Researcher: The target is a bacterial plasmid stabilization protein: MLSLDLTKDACKFWRSLDSKQYKQISNKILSLLEDPAPSDLKALQGNDQNFFRVDVGEFRIIYRIEASTLKLALIGRRNDDTVYKQFKRKY
The starting nanobody, numbered sequentially along its chain, is: EVQLVESGGGLVQAGGSLRLSCAASGFTGSISSATWYRQAPGKEREWVAAINSVGGTYYADSVKGRFTISRDNSKNTVYLQMNSLKPEDTAVYYCNVAIRYLSGRKKSYWGQGTQVTVSS

Co-folded model of the target and the binder:
């Protein structure tokens, strides 16, 4: 099982969710730590870092894997483009 | 009981090739996804390559273009073809296989590892 590393932004978004949504995200994160390449995984195009995305309900998680660590870069709403804009600003 | 057996490791000169296999047995269900990791002496285990249930393949930057992960579902076996090997690829290679049981439950398992040594 991979170790987890969260950015400040990912943690802030995760903490802002209601209890049902928090559990939904938490369950997805735990599943990624055991299986980092689920069937719905997509690689992000157009950057030189190996980032992936998965969707869980209305949310999108952007992450990469470095050695034995899943580095969770951002969590956001998938239909809002906010996650993509934040990602582009940083990466 | 689920068993994962890695094989295909060994000693090879730089520039050479090896093909690793990871055979899974002892379950009712199917392989959902598989991941290769490696651990060099004194280093953390690192992620190398993954293949998901729909055939998508993904690679660490250090091996992209040189390694190819594949699977044969009829044999419940996952492969790692390693080409253009470098001394820095020297490590114990481990497979991690996620099994989807007929109940729908999913759980991952580790193999015991196979040594790959690349001489300069």
């Amino acid at each position: 099982m991979l170790s987890l590393d969260l950015t400040k932004d990912a943690c802030k978004f995760w903490r802002s969710l209601d209890s049902k949504q928090y559990k939904q995200i938490s369950n997805k994160i735990l599943s990624l730590l055991e299986d980092p390449a689920p069937s719905d995984l997509k690689a992000l195009q157009g950057n030189d870092q190996n980032f992936f995305r998965v969707d869980v309900g209305e949310f999108r998680i952007i992450y990469r894997i470095e050695a034995s660590t899943l580095k969770l870069a951002l969590i956001g709403r998938r239909n809002d483009d906010t996650v993509y804009k934040q990602f582009k600003r940083k990466y | 009981e689920v068993q994962l057996v890695e094989s295909g490791g060994g000693l090879v000169q730089a520039g050479g090739s090896l093909r690793l296999s990871c055979a899974a047995s002892g379950f009712t269900g199917s392989i959902s996804s598989a991941t290769w990791y490696r651990q060099a002496p004194g280093k953390e285990r690192e992620w190398v390559a993954a293949i998901n249930s729909v055939g998508g393949t993904y690679y660490a930057d250090s091996v992209k273009g040189r390694f190819t992960i594949s699977r044969d579902n009829s044999k419940n076996t996952v492969y790692l073809q390693m080409n253009s090997l470098k001394p820095e690829d020297t490590a114990v290679y481990y497979c991690n296989v996620a099994i989807r049981y007929l109940s729908g439950r999913k759980k991952s398992y580790w193999g015991q590892g196979t040594q790959v040594t690349v001489s300069s």

Modeller: All structures and outcomes here come from computed predictions, not from measurements.

Researcher: The first mutant combines S33D and T35S in CDR1. Ser33 hydrogen-bonds to target Asp35, while the binder's Thr35 has no steady contact. What happens?

Modeller: Predicted affinity falls, and no reliable binding pose emerges. An aspartate facing target Asp35 probably brings repulsion, though T35S may contribute.

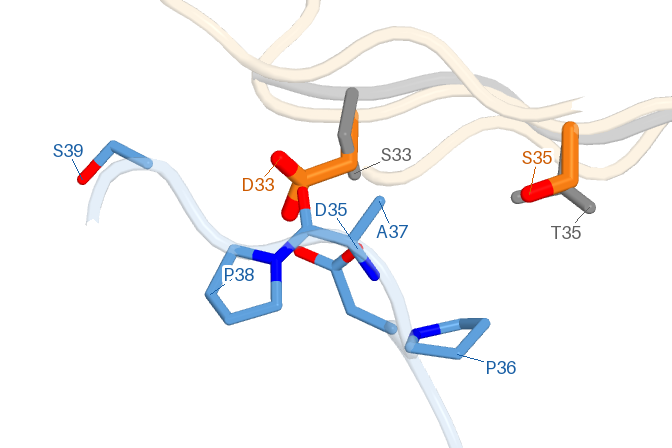
S33D and T35S are laid onto the parent's pose near target Asp35 to Ser39, with old side chains gray, new ones orange and target residues blue. Only one of the repeated predictions is pictured each time, with dashes for its possible hydrogen bonds; the text goes by what most predictions agree on, which may be fewer bonds.

Researcher: What about S33G alone, at that same hydrogen-bonding serine?

Modeller: It also ranks lower, with an uncertain pose. Glycine adds no charge, so losing the hydroxyl or loosening the backbone seems costly in itself. Ser33 stays.

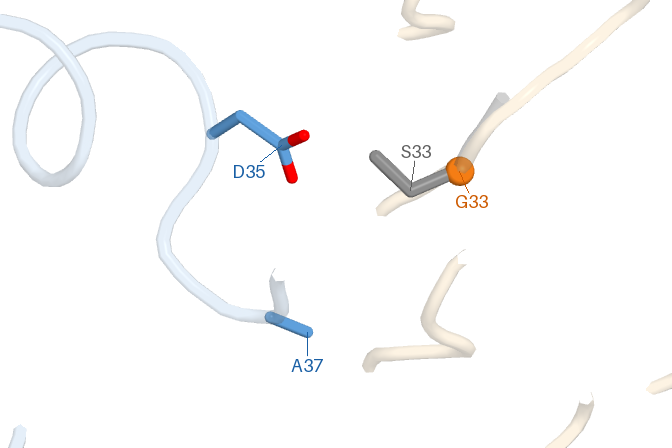
S33G is laid onto the parent's pose beside target Asp35 and Ala37.

Researcher: Next come A50G and A98Y. Ala50 in CDR2 grazes target Ala37, and Ala98 in CDR3 has no stable partner.

Modeller: The pair is predicted to be harmful. The complex is too uncertain to show whether the flexible glycine or the bulky tyrosine is responsible.

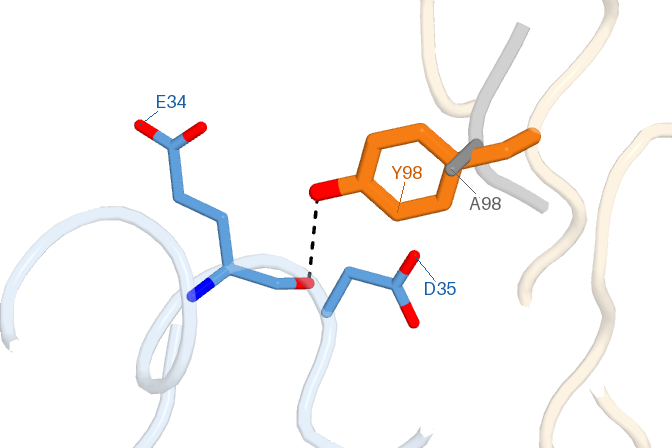
A98Y is shown with target Glu34 and Asp35.

Researcher: And Y58F with A98K? Tyr58 in CDR2 lies against target Leu41 and Phe52 and hydrogen-bonds to that leucine's backbone, while Ala98 is unengaged.

Modeller: Predicted affinity rises, making this the parent. Phe58 gives up the hydrogen bond but meets target Leu41, Lys42 and Phe52, and Lys98 forms a salt bridge with target Asp35. A nonpolar ring suits that largely greasy patch and a positive charge suits the acid, so either change could explain the gain.

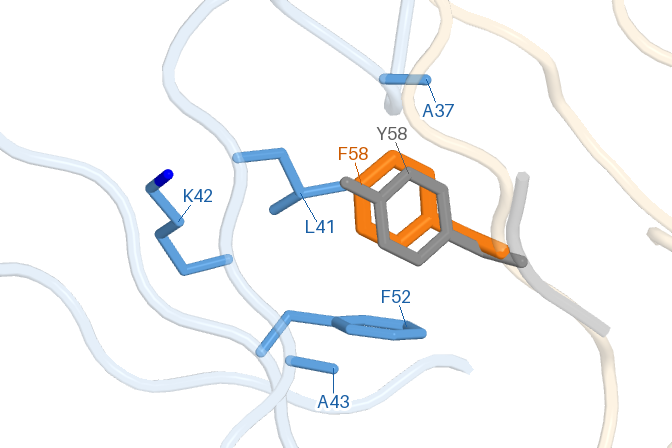
Y58F is shown among target Ala37, Leu41, Lys42, Ala43 and Phe52.

Researcher: What does F58A do to the ring's contacts with target Leu41, Lys42 and Phe52?

Modeller: Predicted affinity decreases. Ala58 retains only target Phe52, so a methyl group appears too small to cover the patch.

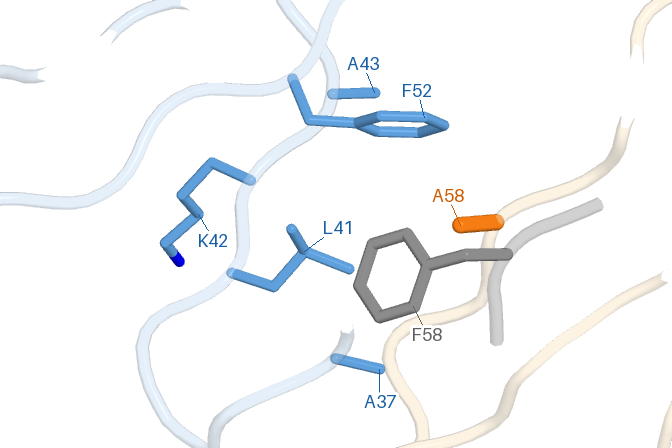
F58A is shown among target Ala37, Leu41, Lys42, Ala43 and Phe52.

Researcher: How about F58Y with K98Y, replacing that same ring and the lysine paired with target Asp35?

Modeller: This mutant ranks lower. Tyr58 touches target Ala37, Leu41 and Phe52, while Tyr98 rests against target Glu34 and Asp35 without a charge to offer them. The binder's Trp47 also loses target Phe52, and its Tyr59 loses a backbone hydrogen bond to target Asn50. The missing salt bridge may be only part of the cost.

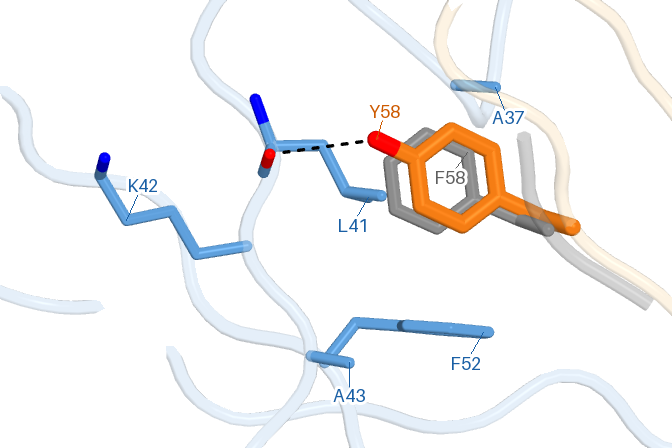
F58Y is shown with target Ala37, Leu41, Lys42, Ala43 and Phe52.

Researcher: Now take N52V and V54G in CDR2. Asn52 contacts target Pro38 and Ser39, hydrogen-bonding to the proline's backbone, and Val54 just brushes target Ser39.

Modeller: Predicted affinity increases, and both changes carry forward. Val52 sits against target Ala37, while Gly54 makes no lasting contact. Valine may suit the nonpolar alanine, or glycine may let the loop settle; their effects are not separated.

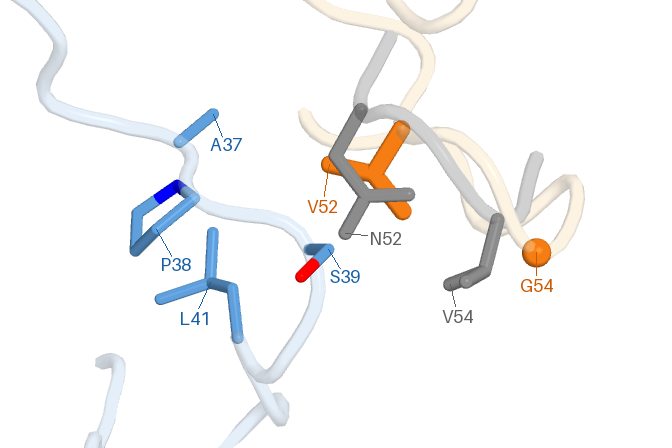
N52V and V54G are shown beside target Ala37, Pro38, Ser39 and Leu41.

Researcher: What of S53P with I99L? Ser53 lightly touches target Ser39, and Ile99 in CDR3 has no steady partner.

Modeller: The mutant ranks far lower, with no dependable pose. Proline restricts the backbone and leucine branches differently from isoleucine, so either might reshape a loop.

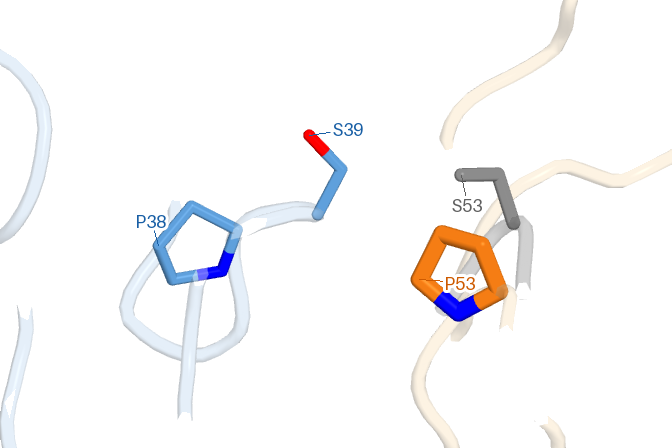
S53P is shown with target Pro38 and Ser39.

Researcher: Consider F58G and Y59G. Phe58 now spans target Leu41, Lys42, Ala43 and Phe52, and Tyr59's backbone hydrogen-bonds to target Asn50.

Modeller: Predicted affinity falls sharply, and the binder's placement is unclear. Adjacent glycines remove the rings and probably slacken the strand that presents them.

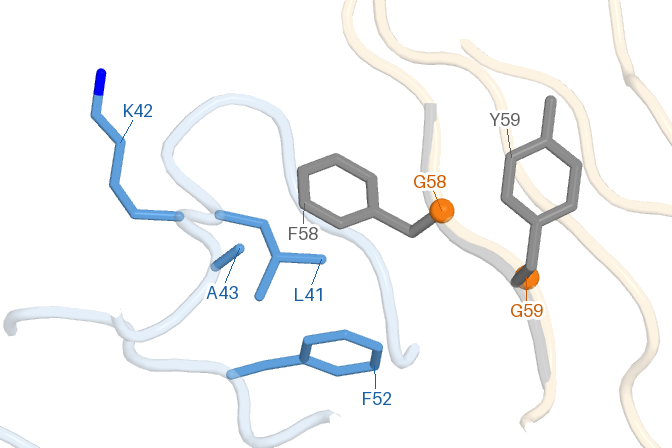
F58G and Y59G are laid onto the parent's pose near target Leu41, Lys42, Ala43 and Phe52.

Researcher: And F58Y with K107E? Phe58 covers that same patch, while Lys107 in CDR3 makes no regular contact.

Modeller: Together they are predicted to be harmful. Tyr58 hydrogen-bonds to the backbone of target Leu41 but loses target Lys42, and the binder's Asp61 leaves target Asn50. Glu107 finds no partner. The hydroxyl may shift the ring unfavorably, though the charge reversal could also matter.

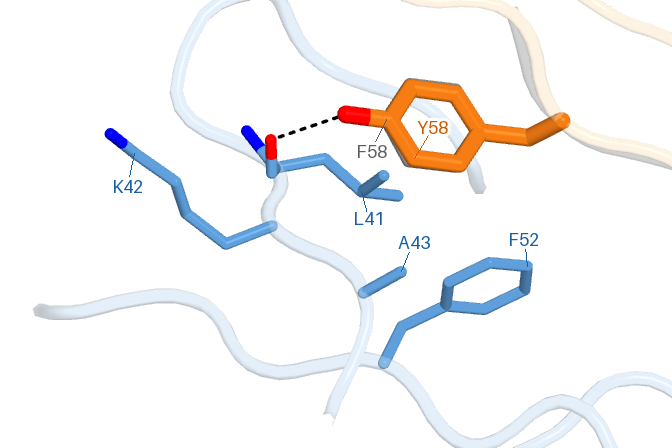
F58Y is shown against target Leu41, Lys42, Ala43 and Phe52.

Researcher: Does G29L matter? Gly29 in CDR1 has no steady contact with the target.

Modeller: It is predicted to be harmless, ranking about level with the parent, which stays. Leu29 does not engage the target either, which may explain the tolerance.

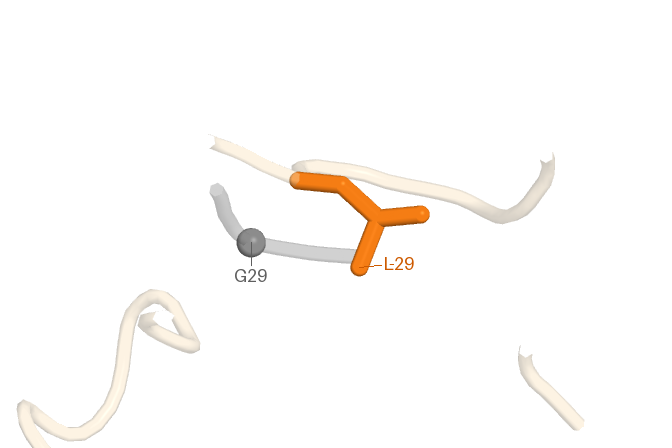
G29L is shown with no target residue near enough to draw.

Researcher: What about F58W, where phenylalanine covers target Leu41 to Ala43 and Phe52?

Modeller: Predicted affinity decreases steeply, and no convincing pose remains. Tryptophan's double ring is probably too large or wrongly shaped. Taken with alanine, this suggests a site with a narrow size preference.

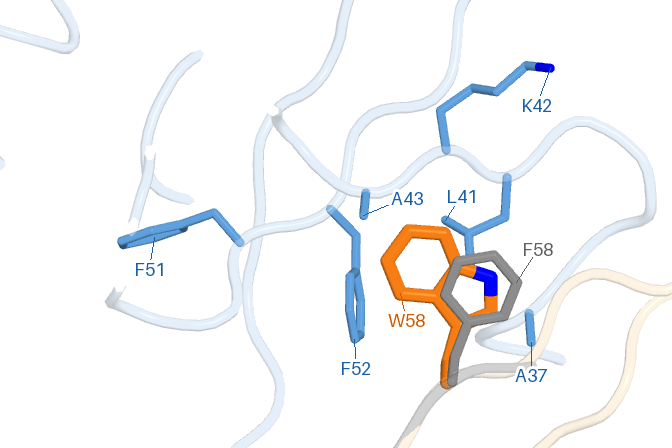
F58W is laid onto the parent's pose among target Ala37, Leu41, Lys42, Ala43, Phe51 and Phe52.

Researcher: Suppose F58Y and Y59F swap the ring on that patch with its neighbor, whose backbone holds target Asn50.

Modeller: That ranks lower. Phe59 keeps the backbone hydrogen bond. Tyr58 again bonds to target Leu41 and gives up target Lys42, while the binder's Asp61 loses target Asn50. Every mutant restoring Tyr58 has lost ground, which suggests phenylalanine fits better, although each carries another change.

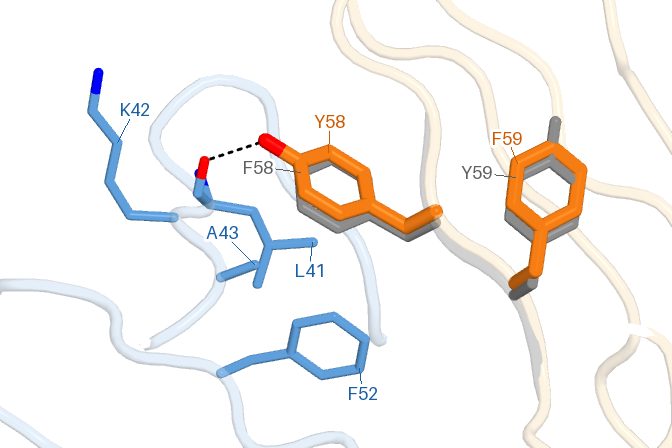
F58Y and Y59F are shown near target Leu41, Lys42, Ala43 and Phe52.

Researcher: Next is G29L with Y101T in CDR3. Neither Gly29 nor Tyr101 steadily touches the target.

Modeller: Predicted affinity rises, and this becomes the parent. Neither new residue engages the target, but the framework shifts. The binder's Asp61 trades target Asn50 for a backbone hydrogen bond with target Ile65, nearing the like-charged Glu66, and the binder's Lys64 meets target Asn50. Lys98 loses its salt bridge. Since G29L alone was neutral, Y101T or the combination probably acts indirectly, in a way the contacts do not explain.

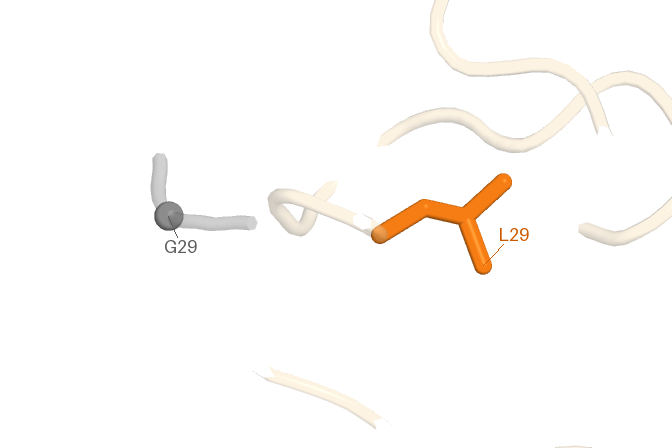
G29L is shown with the old binder laid onto the new pose and no target residue near enough to draw.

Researcher: How do A50P and Y59R fare? Ala50 skims target Ala37, and Tyr59's backbone bonds to target Asn50.

Modeller: They are predicted to be very harmful, leaving the pose unresolved. Proline may disrupt the strand leading into CDR2, or arginine may replace the ring poorly.

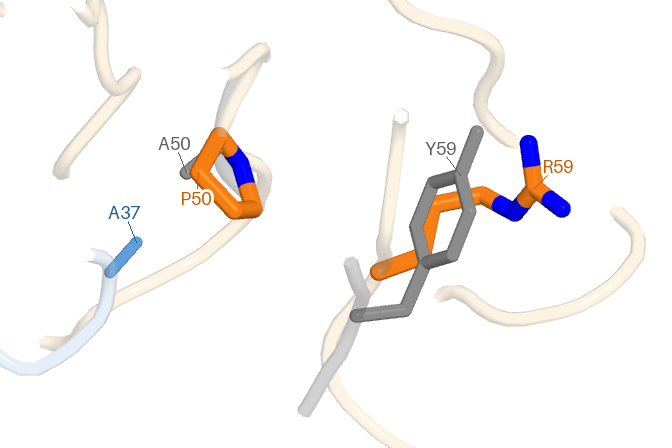
Y59R and A50P are shown with target Ala37.

Researcher: And S53P by itself, where serine only grazes target Ser39?

Modeller: Predicted affinity increases, so Pro53 joins the parent. It nestles against target Ser39, and the binder's Ser33 gains a hydrogen bond to the backbone of target Ala37 as Val52 eases away from that alanine. Proline may hold CDR2 in a useful shape. This casts suspicion on I99L in the earlier pairing, though the parent has changed since.

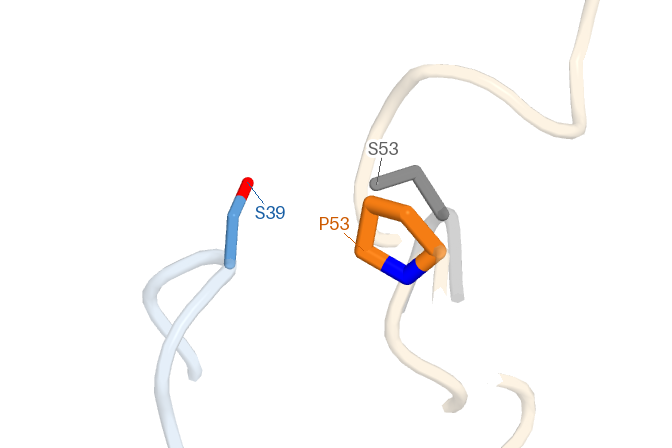
S53P is shown beside target Ser39.

Researcher: What about V52N with K98A? Val52 lightly touches target Ala37, Pro38, Ser39 and Leu41, and Lys98 lies against target Asp35.

Modeller: This ranks far lower. Asn52 hydrogen-bonds to the backbone of target Pro38 and touches Ser39, and Ala98 still meets target Asp35. However, Phe58 loses target Lys42 and Ala43, and Asp61 loses its backbone bond to target Ile65. The regained hydrogen bond apparently cannot offset a poorer overall fit, but neither change can be blamed alone.

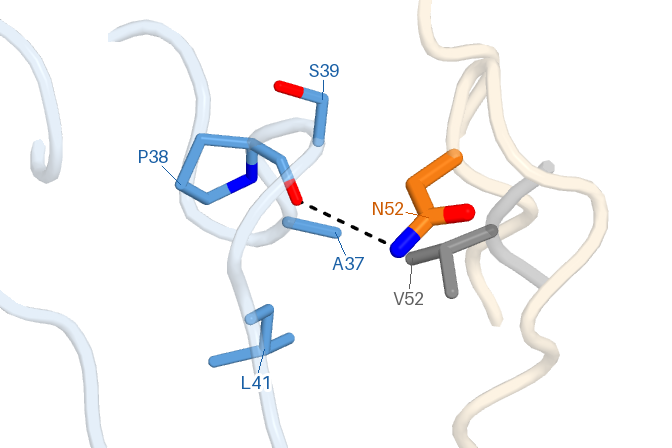
V52N is shown with target Ala37, Pro38, Ser39 and Leu41.

Researcher: Which design is best overall?

Modeller: The one carrying G29L, N52V, S53P, V54G, Y58F, A98K and Y101T, which ranks far higher than the start and has a confidently predicted interface: EVQLVESGGGLVQAGGSLRLSCAASGFTLSISSATWYRQAPGKEREWVAAIVPGGGTFYADSVKGRFTISRDNSKNTVYLQMNSLKPEDTAVYYCNVKIRTLSGRKKSYWGQGTQVTVSS

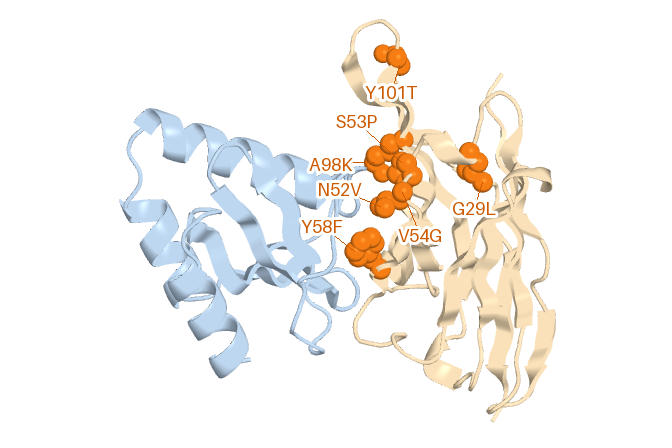
The final complex shows the target in pale blue and the binder in pale orange, with side chains that differ from the start as orange spheres.

Researcher: So what does this target want from a binder?

Modeller: The predictions most clearly favor a medium-sized nonpolar ring, Phe58, over target Leu41, Lys42, Ala43 and Phe52. They also favor Pro53 against target Ser39 and a small hydrogen-bond donor, Ser33, by the backbone of target Ala37. Near target Asp35 they lean toward positive charge, with Lys98 in contact and Lys106 forming a salt bridge. Val52, Gly54 and Thr101 have support only in combinations.

The framework carries much of the remaining modelled interface. Trp47 covers target Leu2, Pro36, Phe52 and Ile65 and bonds to the backbone of target Ala67. Asp61 forms a salt bridge with target Arg64, and joins Tyr59's backbone and Lys64 in hydrogen-bonding to target Asn50. Of these binder residues, only Tyr59 is varied here, so the needs of the others are inferred from contacts.

The predictions argue against alanine or tryptophan at binder position 58 and glycine at 33. Less certainly, they disfavor aspartate at 33, tyrosine at 58 or 98, and glycine or proline at 50. Throughout, good overall fit appears to count for more than an extra hydrogen bond.